# Reading side-chain changes in a minibinder against SdhE

The surface that the binder covered on the bacterial FAD assembly factor SdhE was built mainly from helices and their adjoining loops, and it mixed nonpolar side chains with charged ones. The binder was a helical protein of 94 residues.

Target sequence: MANRSKLQWLCRRGSLELDIILSRYLERCYDEAPAAEQFLFEALLDLPDTELQRFFIGGQDPIDGGILKIVRTIRSLSAITS

Starting binder sequence: PSLKELLETFPPVRQIRRFIEDLRETIQEHASPSTRRFVSRQLDEIARILEGDGSPDAAKRALREHRRRVGRHRYAGAIRRFIDLIIEVIEAAQ

Folding the sequences together gives this model.
Amino acid sequence: MANRSKLQWLCRRGSLELDIILSRYLERCYDEAPAAEQFLFEALLDLPDTELQRFFIGGQDPIDGGILKIVRTIRSLSAITS
Amino acid sequence: PSLKELLETFPPVRQIRRFIEDLRETIQEHASPSTRRFVSRQLDEIARILEGDGSPDAAKRALREHRRRVGRHRYAGAIRRFIDLIIEVIEAAQ
Repeated sequence: MANRSKLQWLCRRGSLELDIILSRYLERCYDEAPAAEQFLFEALLDLPDTELQRFFIGGQDPIDGGILKIVRTIRSLSAITS
Repeated sequence: PSLKELLETFPPVRQIRRFIEDLRETIQEHASPSTRRFVSRQLDEIARILEGDGSPDAAKRALREHRRRVGRHRYAGAIRRFIDLIIEVIEAAQ
């Protein structure tokens, strides 16, 4: 709740594709997500742009299981048709 | 009012207890053993501070002190932001 403005700022990575992917999750999923998923999303946003590019553009899986869980969740949002 | 009273009567503060339990379960299920140890230590200290008998001001000082001691870890930033959120919720309840 109090973190929304900071989260919006952290989602701006300077890459159009990353900004869209991250902001869409924040707008559509974050507020209704379980608290642990919210925590993992914030940890994801602490990673460098190069790692986020690998995960979301390059298709690589992160090694950390917690980061992998949130990456898979965000990828599945891109697959949702409605 | 005491910290205990704030935790019992202010809904955003009550939600913090549920958040801690949800995070413990998710980290236990998905994180590596070393990440589980790191995060659990942080959550245990945060819970100890929140369940202590101190004033809200004493709790905020203890939380700020713990924030400085979190150390280096891939989840350290998220832990620090969680601590900041708790402090903000306590201040709003006062």

Nothing was measured in the laboratory: every structure and every outcome was a computed prediction. Each variant was made from the running best, initially the starting binder, and compared with it.

## Variant 1: positions 22, 75 and 85

Three binder mutations came together: aspartate 22 to leucine in helix 2, and tyrosine 75 to glutamine and leucine 85 to glutamate in helix 5. The starting binder could not be placed reliably on SdhE, so its contacts were unknown. Against the running best, the variant was predicted to bind more weakly and was dropped. Its placement was also uncertain, leaving no structural explanation.

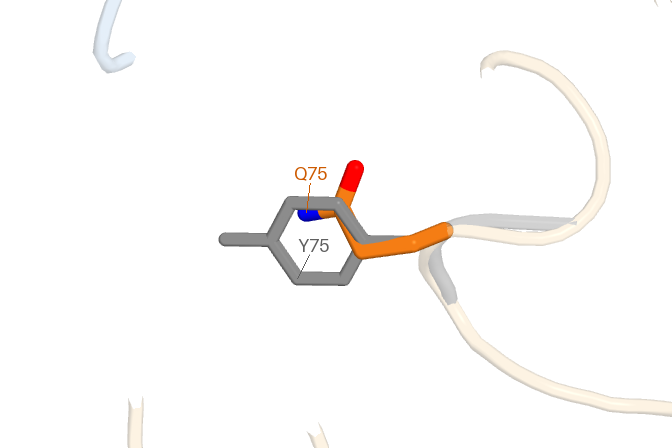
Tyrosine 75 to glutamine, with the old binder overlaid on the new pose, the old side chain gray and the new one orange; target residues, elsewhere blue, were too distant to draw. Dashes in these pictures mark polar contacts in a single prediction; a bond that most other predictions lack is treated as absent in the text.

## Variant 2: position 81

Arginine 81 to lysine changed a residue of binder helix 5 whose partners could not be assigned. Compared with the running best, it produced looser predicted binding and was discarded. Lysine kept the charge with fewer hydrogen-bond donors, but no dependable complex showed whether that mattered.

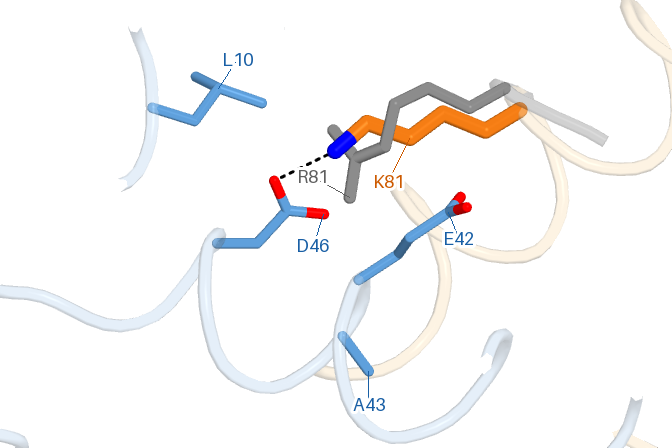
Arginine 81 to lysine, with target Leu10, Glu42, Ala43 and Asp46.

## Variant 3: position 19

Phenylalanine 19 to asparagine replaced an aromatic residue in binder helix 2, again with unknown contacts. The computed call was far better, and the variant became the running best. The binder now adopted a well-defined pose, with Asn19 against target Ala35. The bulky, rigid ring had plausibly hindered the helix's approach.

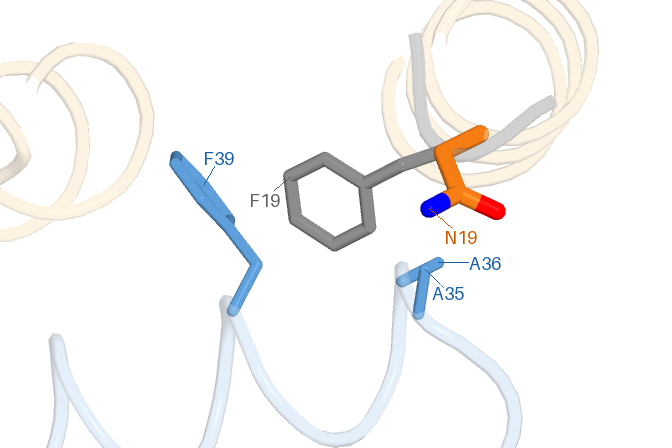
Phenylalanine 19 to asparagine, with target Ala35, Ala36 and Phe39.

## Variant 4: positions 23, 74 and 75

This variant combined leucine 23 to aspartate, arginine 74 to asparagine and tyrosine 75 to methionine. Binder Leu23 had touched target Ala36 and Phe39, and Arg74 had met target Asp64. Binder Tyr75 had nestled among target Phe39, Leu40, Ala43, Asp64 and Ile67, hydrogen-bonding to Asp64 and the Ile67 backbone.

Our calculations indicated that the mutations strongly disfavored complex formation, and none was kept. No reliable pose remained. A charge beside a nonpolar patch and the loss of the tyrosine's hydrogen bonds were both likely costs, but their effects could not be separated.

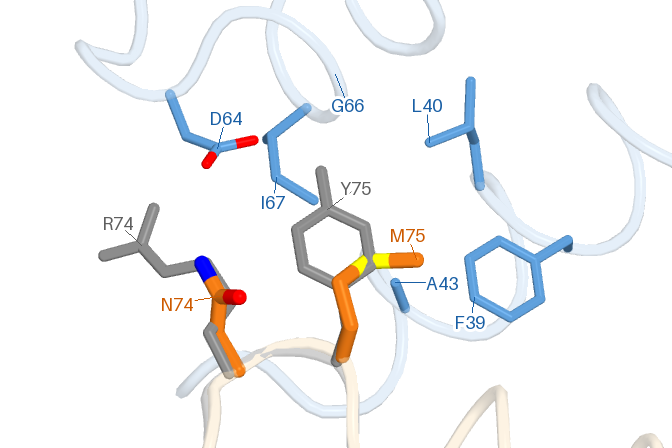
Tyrosine 75 to methionine and arginine 74 to asparagine, overlaid on the earlier pose, with target Phe39, Leu40, Ala43, Asp64 and Ile67.

## Variant 5: position 23

Leucine 23 to isoleucine reshaped the binder helix 2 side chain that had rested on target Ala36 and Phe39. It was predicted to be an affinity-enhancing change and was carried forward. Ile23 retained the contact with target Phe39, and binder Ile27, one turn along, now reached the same ring. Branching closer to the backbone may have let the helix settle more snugly there.

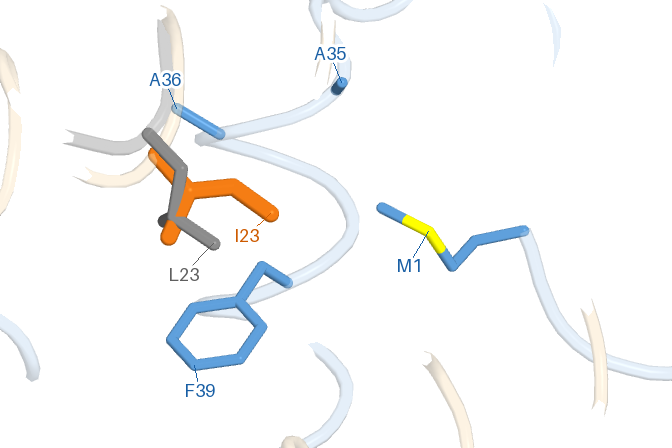
Leucine 23 to isoleucine, with target Met1, Ala35, Ala36 and Phe39.

## Variant 6: position 10

Phenylalanine 10 to asparagine altered a binder loop residue with no persistent target contact. Binding was expected to be on par with that of the running best, which stayed in place. Asn10 likewise found no steady partner. Elsewhere, binder Val39 gained contact with target Phe39 while binder Phe82 lost target Met1, apparently to no net effect.

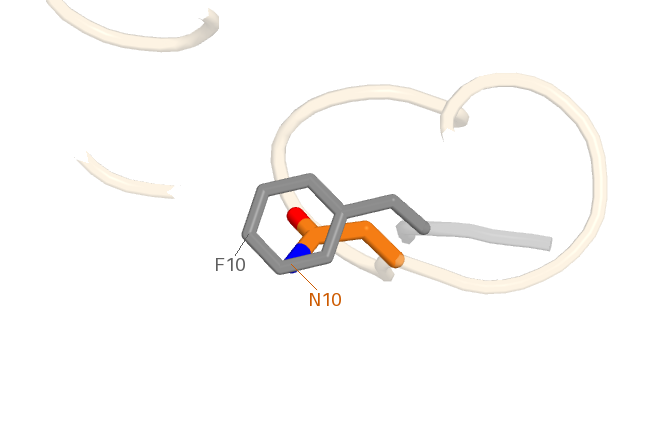
Phenylalanine 10 to asparagine, with no target residue near enough to draw.

## Variant 7: positions 30, 56 and 61

Histidine 30 to asparagine in binder helix 2 accompanied proline 56 to alanine and arginine 61 to glutamate in helix 4. Only His30 had a steady partner, target Lys69. The predicted call was no difference, and the mutations were left behind. Asn30 merely grazed target Gly65, Gly66 and Lys69, while the other two positions stayed out of the interface. The histidine contact therefore seemed dispensable.

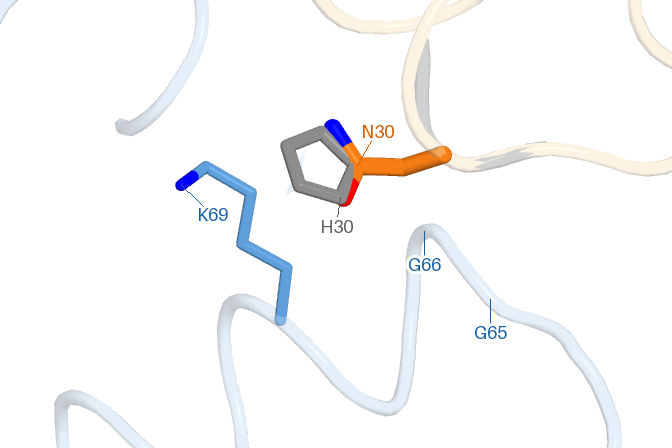
Histidine 30 to asparagine, with target Gly65, Gly66 and Lys69.

## Variant 8: position 74

Arginine 74 to leucine removed a charge from a binder loop that lay against target Leu47 and Asp64. The mutation produced equivalent modelled binding and was not adopted. Leu74 touched the same two residues, suggesting that packing here did not require a positive charge.

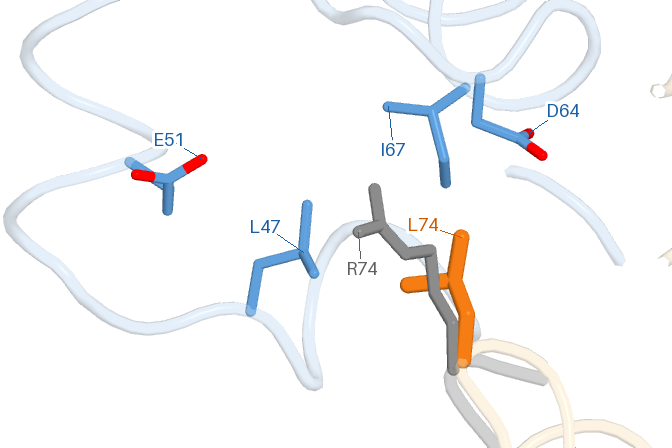
Arginine 74 to leucine, with target Leu47, Glu51, Asp64 and Ile67.

## Variant 9: position 35

Threonine 35 to asparagine changed a residue of binder helix 3 that had only brushed target Asp64. The computed call was a tie, so the running best stood. Asn35 and the backbone of binder Ser32 both formed hydrogen bonds to target Asp64. However, binder Arg74 and Phe82 lost their respective contacts with target Asp64 and Met1, and binder Tyr75 lost its bond to the target Ile67 backbone. Gains and losses probably cancelled.

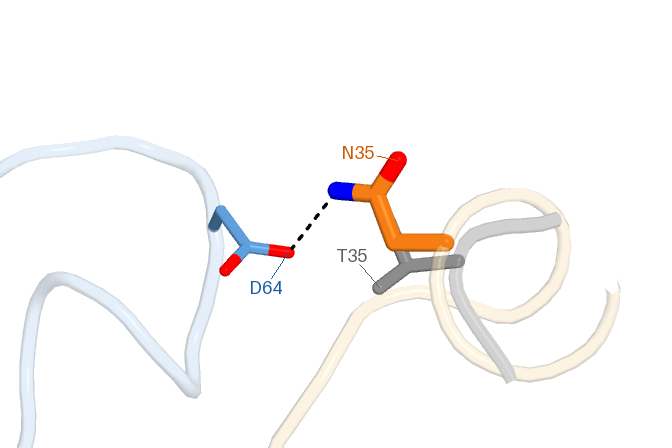
Threonine 35 to asparagine, with target Asp64.

## Variant 10: position 74

Arginine 74 to lysine preserved the charge of the binder loop residue beside target Leu47 and Asp64. Our calculations indicated that it was neutral toward complex formation, and it was set aside. Lys74 made a salt bridge with target Asp64 but no longer reached Leu47. Ion pairs often barely repay the cost of displacing water, which may have applied here.

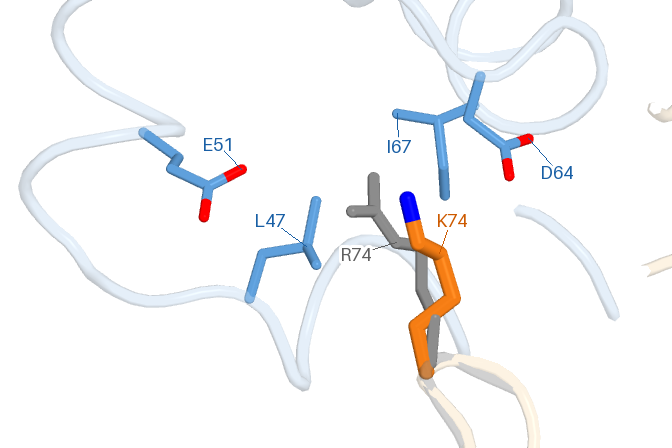
Arginine 74 to lysine, with target Leu47, Glu51, Asp64 and Ile67.

## Variant 11: positions 22, 27 and 78

The binder mutations were aspartate 22 to leucine, isoleucine 27 to methionine and alanine 78 to glutamine. Asp22 had skimmed target Pro34, Ala35 and Ala36, and Ile27 had leaned on target Phe39. Ala78, in helix 5, had fitted against target Phe39, Glu42 and Ala43.

Together they were predicted to reduce affinity sharply and were rejected. The binder could no longer be positioned with confidence. Glutamine may have overfilled the space that alanine occupied, although either helix 2 mutation could also have contributed.

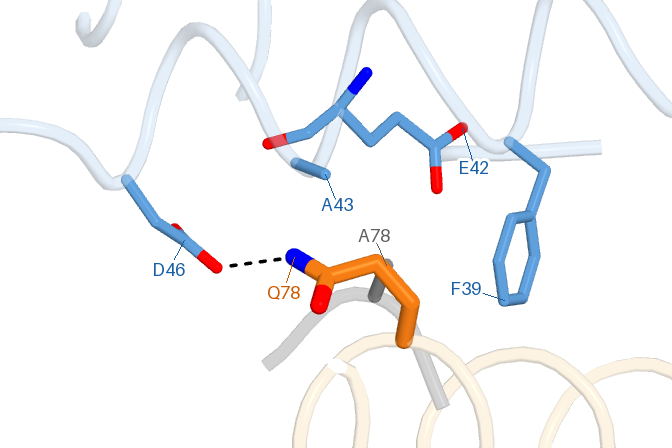
Alanine 78 to glutamine, with target Phe39, Glu42, Ala43 and Asp46.

## Variant 12: position 22

Aspartate 22 to glutamate lengthened the binder side chain that had lightly touched target Pro34, Ala35 and Ala36. Expected binding matched that of the running best, which was retained. Glu22 lay more fully against all three and hydrogen-bonded to the Ala35 backbone. The cost of ordering a more flexible side chain may have offset these additions.

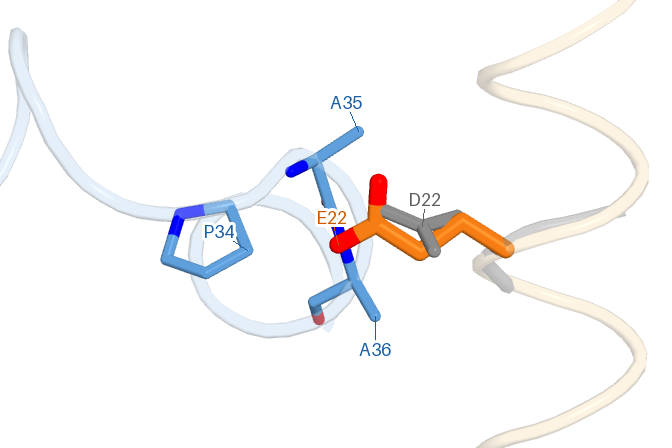
Aspartate 22 to glutamate, with target Pro34, Ala35 and Ala36.

## Variant 13: position 19

Asparagine 19 to methionine put a nonpolar binder residue where the amide had met target Ala35. Variant and running best were predicted to bind about the same, so Asn19 stayed. Met19 reached target Met1 as well as Ala35. Since both polar and flexible nonpolar residues served, phenylalanine's difficulty was probably its shape rather than its hydrophobicity.

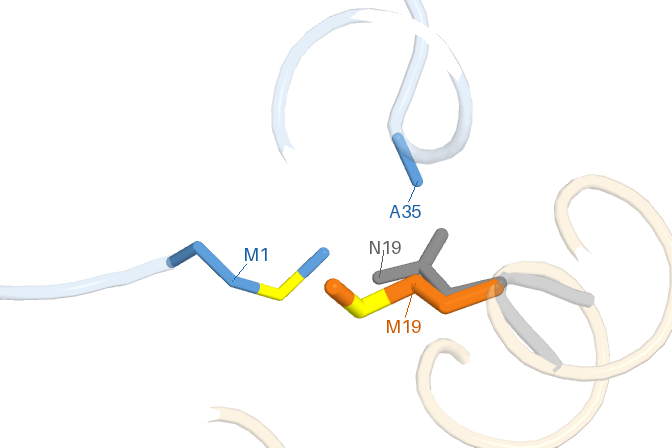
Asparagine 19 to methionine, with target Met1 and Ala35.

## Variant 14: position 23

Isoleucine 23 to methionine removed the branch from a binder side chain seated on target Phe39. Compared with the running best, it produced looser predicted binding and was dropped. Met23 touched target Ala36 and Phe39, binder Thr35 gained a hydrogen bond to target Asp64, and binder Val39 reached target Phe39. These added contacts did not explain the decline, though isoleucine's compact, less flexible shape may have suited the site better.

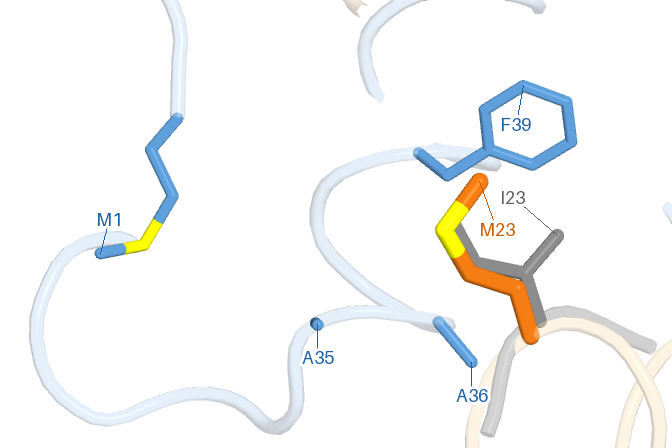
Isoleucine 23 to methionine, with target Met1, Ala35, Ala36 and Phe39.

## Variant 15: position 31

Alanine 31 to serine added a hydroxyl to a binder loop residue at the fringe of target Gly66. The modelled call was no difference, and alanine remained. Ser31 made the same glancing contact, so the hydroxyl apparently found nothing useful on the target.

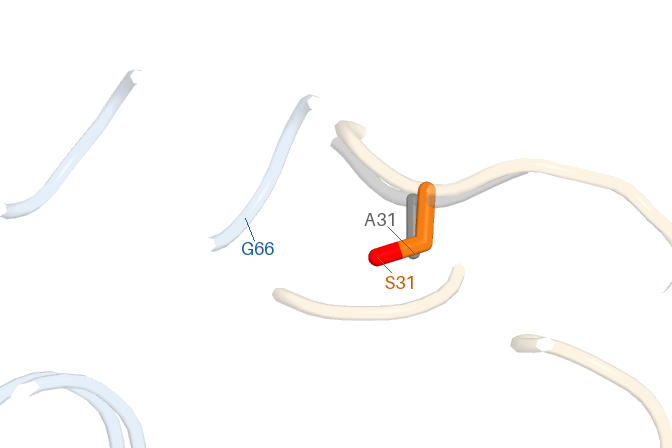
Alanine 31 to serine, with target Gly66.

## Variant 16: positions 75, 77 and 85

Binder helix 5 received tyrosine 75 to glycine, glycine 77 to asparagine and leucine 85 to tyrosine. Tyr75 had linked target Phe39, Leu40 and Ala43 with its hydrogen-bond partners Asp64 and Ile67. Gly77 had scarcely reached target Asp46, and Leu85 had rested on target Met1.

Our calculations indicated that the combination strongly disfavored complex formation, and it was discarded. Gly75 kept only faint contact with target Phe39 and Ala43, while Asn77 met target Asp46 and Tyr85 met target Met1. New hydrogen bonds joined the backbone of binder His30 to the backbones of target Gly65 and Gly66, and that of binder Ser32 to target Asp64, which binder Arg74 no longer touched. Losing the Tyr75 side chain was the likeliest cause, though it was not tested alone.

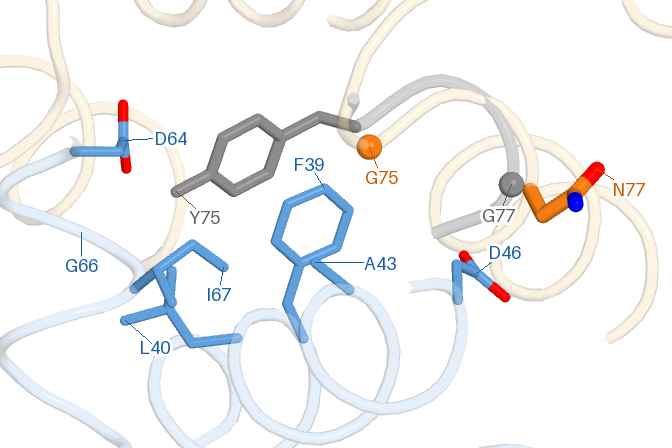
Tyrosine 75 to glycine and glycine 77 to asparagine, with target Phe39, Leu40, Ala43, Asp46, Asp64 and Ile67.

## Variant 17: position 27

Isoleucine 27 to arginine changed a binder helix 2 residue that had pressed against target Phe39. It was predicted to be a strongly affinity-reducing change and was not kept. The complex lost its defined arrangement, probably because a long, charged side chain could not be buried comfortably against the aromatic ring.

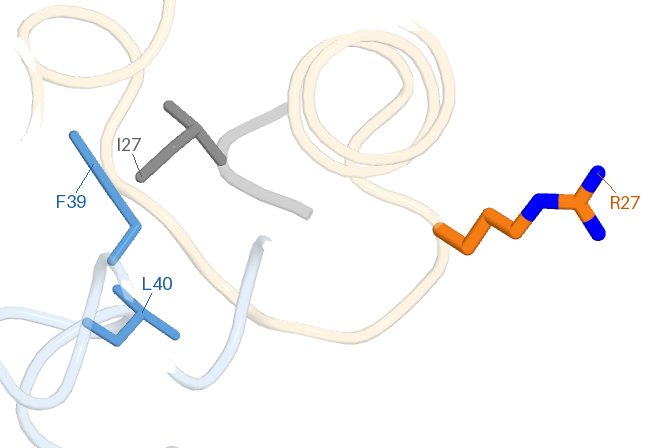
Isoleucine 27 to arginine, overlaid on the earlier pose, with target Phe39 and Leu40.

## Variant 18: positions 53, 74 and 85

Aspartate 53 to serine and arginine 74 to leucine, both in binder loops, joined leucine 85 to tyrosine in helix 5. Asp53 had lacked a steady partner, Arg74 had touched target Leu47 and Asp64, and Leu85 had touched target Met1. Binding was expected to be stronger than the running best's, and all three mutations were carried forward.

The partners at these positions were unchanged, so contacts did not explain the gain. Leu74 alone had been neutral, which pointed to Ser53, Tyr85 or a combined effect without distinguishing among them.

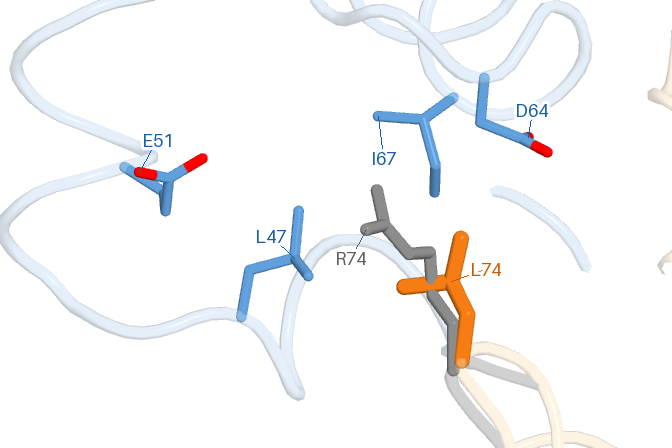
Arginine 74 to leucine, with target Leu47, Glu51, Asp64 and Ile67.

## What SdhE wants from a binder

Variant 18 was the best overall, with a confidently modelled interface and far better predicted binding than the start. It differed from the starting binder in carrying Asn19, Ile23, Ser53, Leu74 and Tyr85.

Final binder sequence: PSLKELLETFPPVRQIRRNIEDIRETIQEHASPSTRRFVSRQLDEIARILEGSGSPDAAKRALREHRRRVGRHLYAGAIRRFIDYIIEVIEAAQ

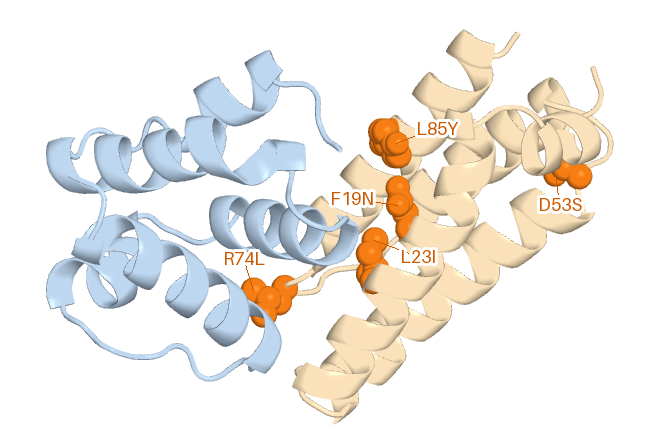
The final complex, with the target pale blue, the binder pale orange and side chains that differ from the start as orange spheres.

The predictions favored a nonpolar cluster around target Phe39, formed by binder Ile23, Ile27, Tyr75, Ala78 and Ile79. Isoleucine outranked leucine and methionine at position 23, and Tyr75 combined broad packing with hydrogen bonds to target Asp64 and Ile67. At binder position 19, asparagine or methionine was preferable to phenylalanine.

Around this cluster, binder Arg81 formed salt bridges with target Glu42 and Asp46, binder Asp22 hydrogen-bonded to the target backbone at Ala35 and Ala36, and binder Phe82 and Tyr85 covered target Met1. Binder positions 22, 35 and 74 tolerated substitution, but new polar bonds there brought no predicted gain.

The predictions argued against charge beside target Phe39, most directly at binder position 27, and against lysine at 81, though that comparison lacked a reliable pose. On the less direct evidence of combined mutations, they also favored keeping tyrosine at binder position 75 and a small side chain at 78.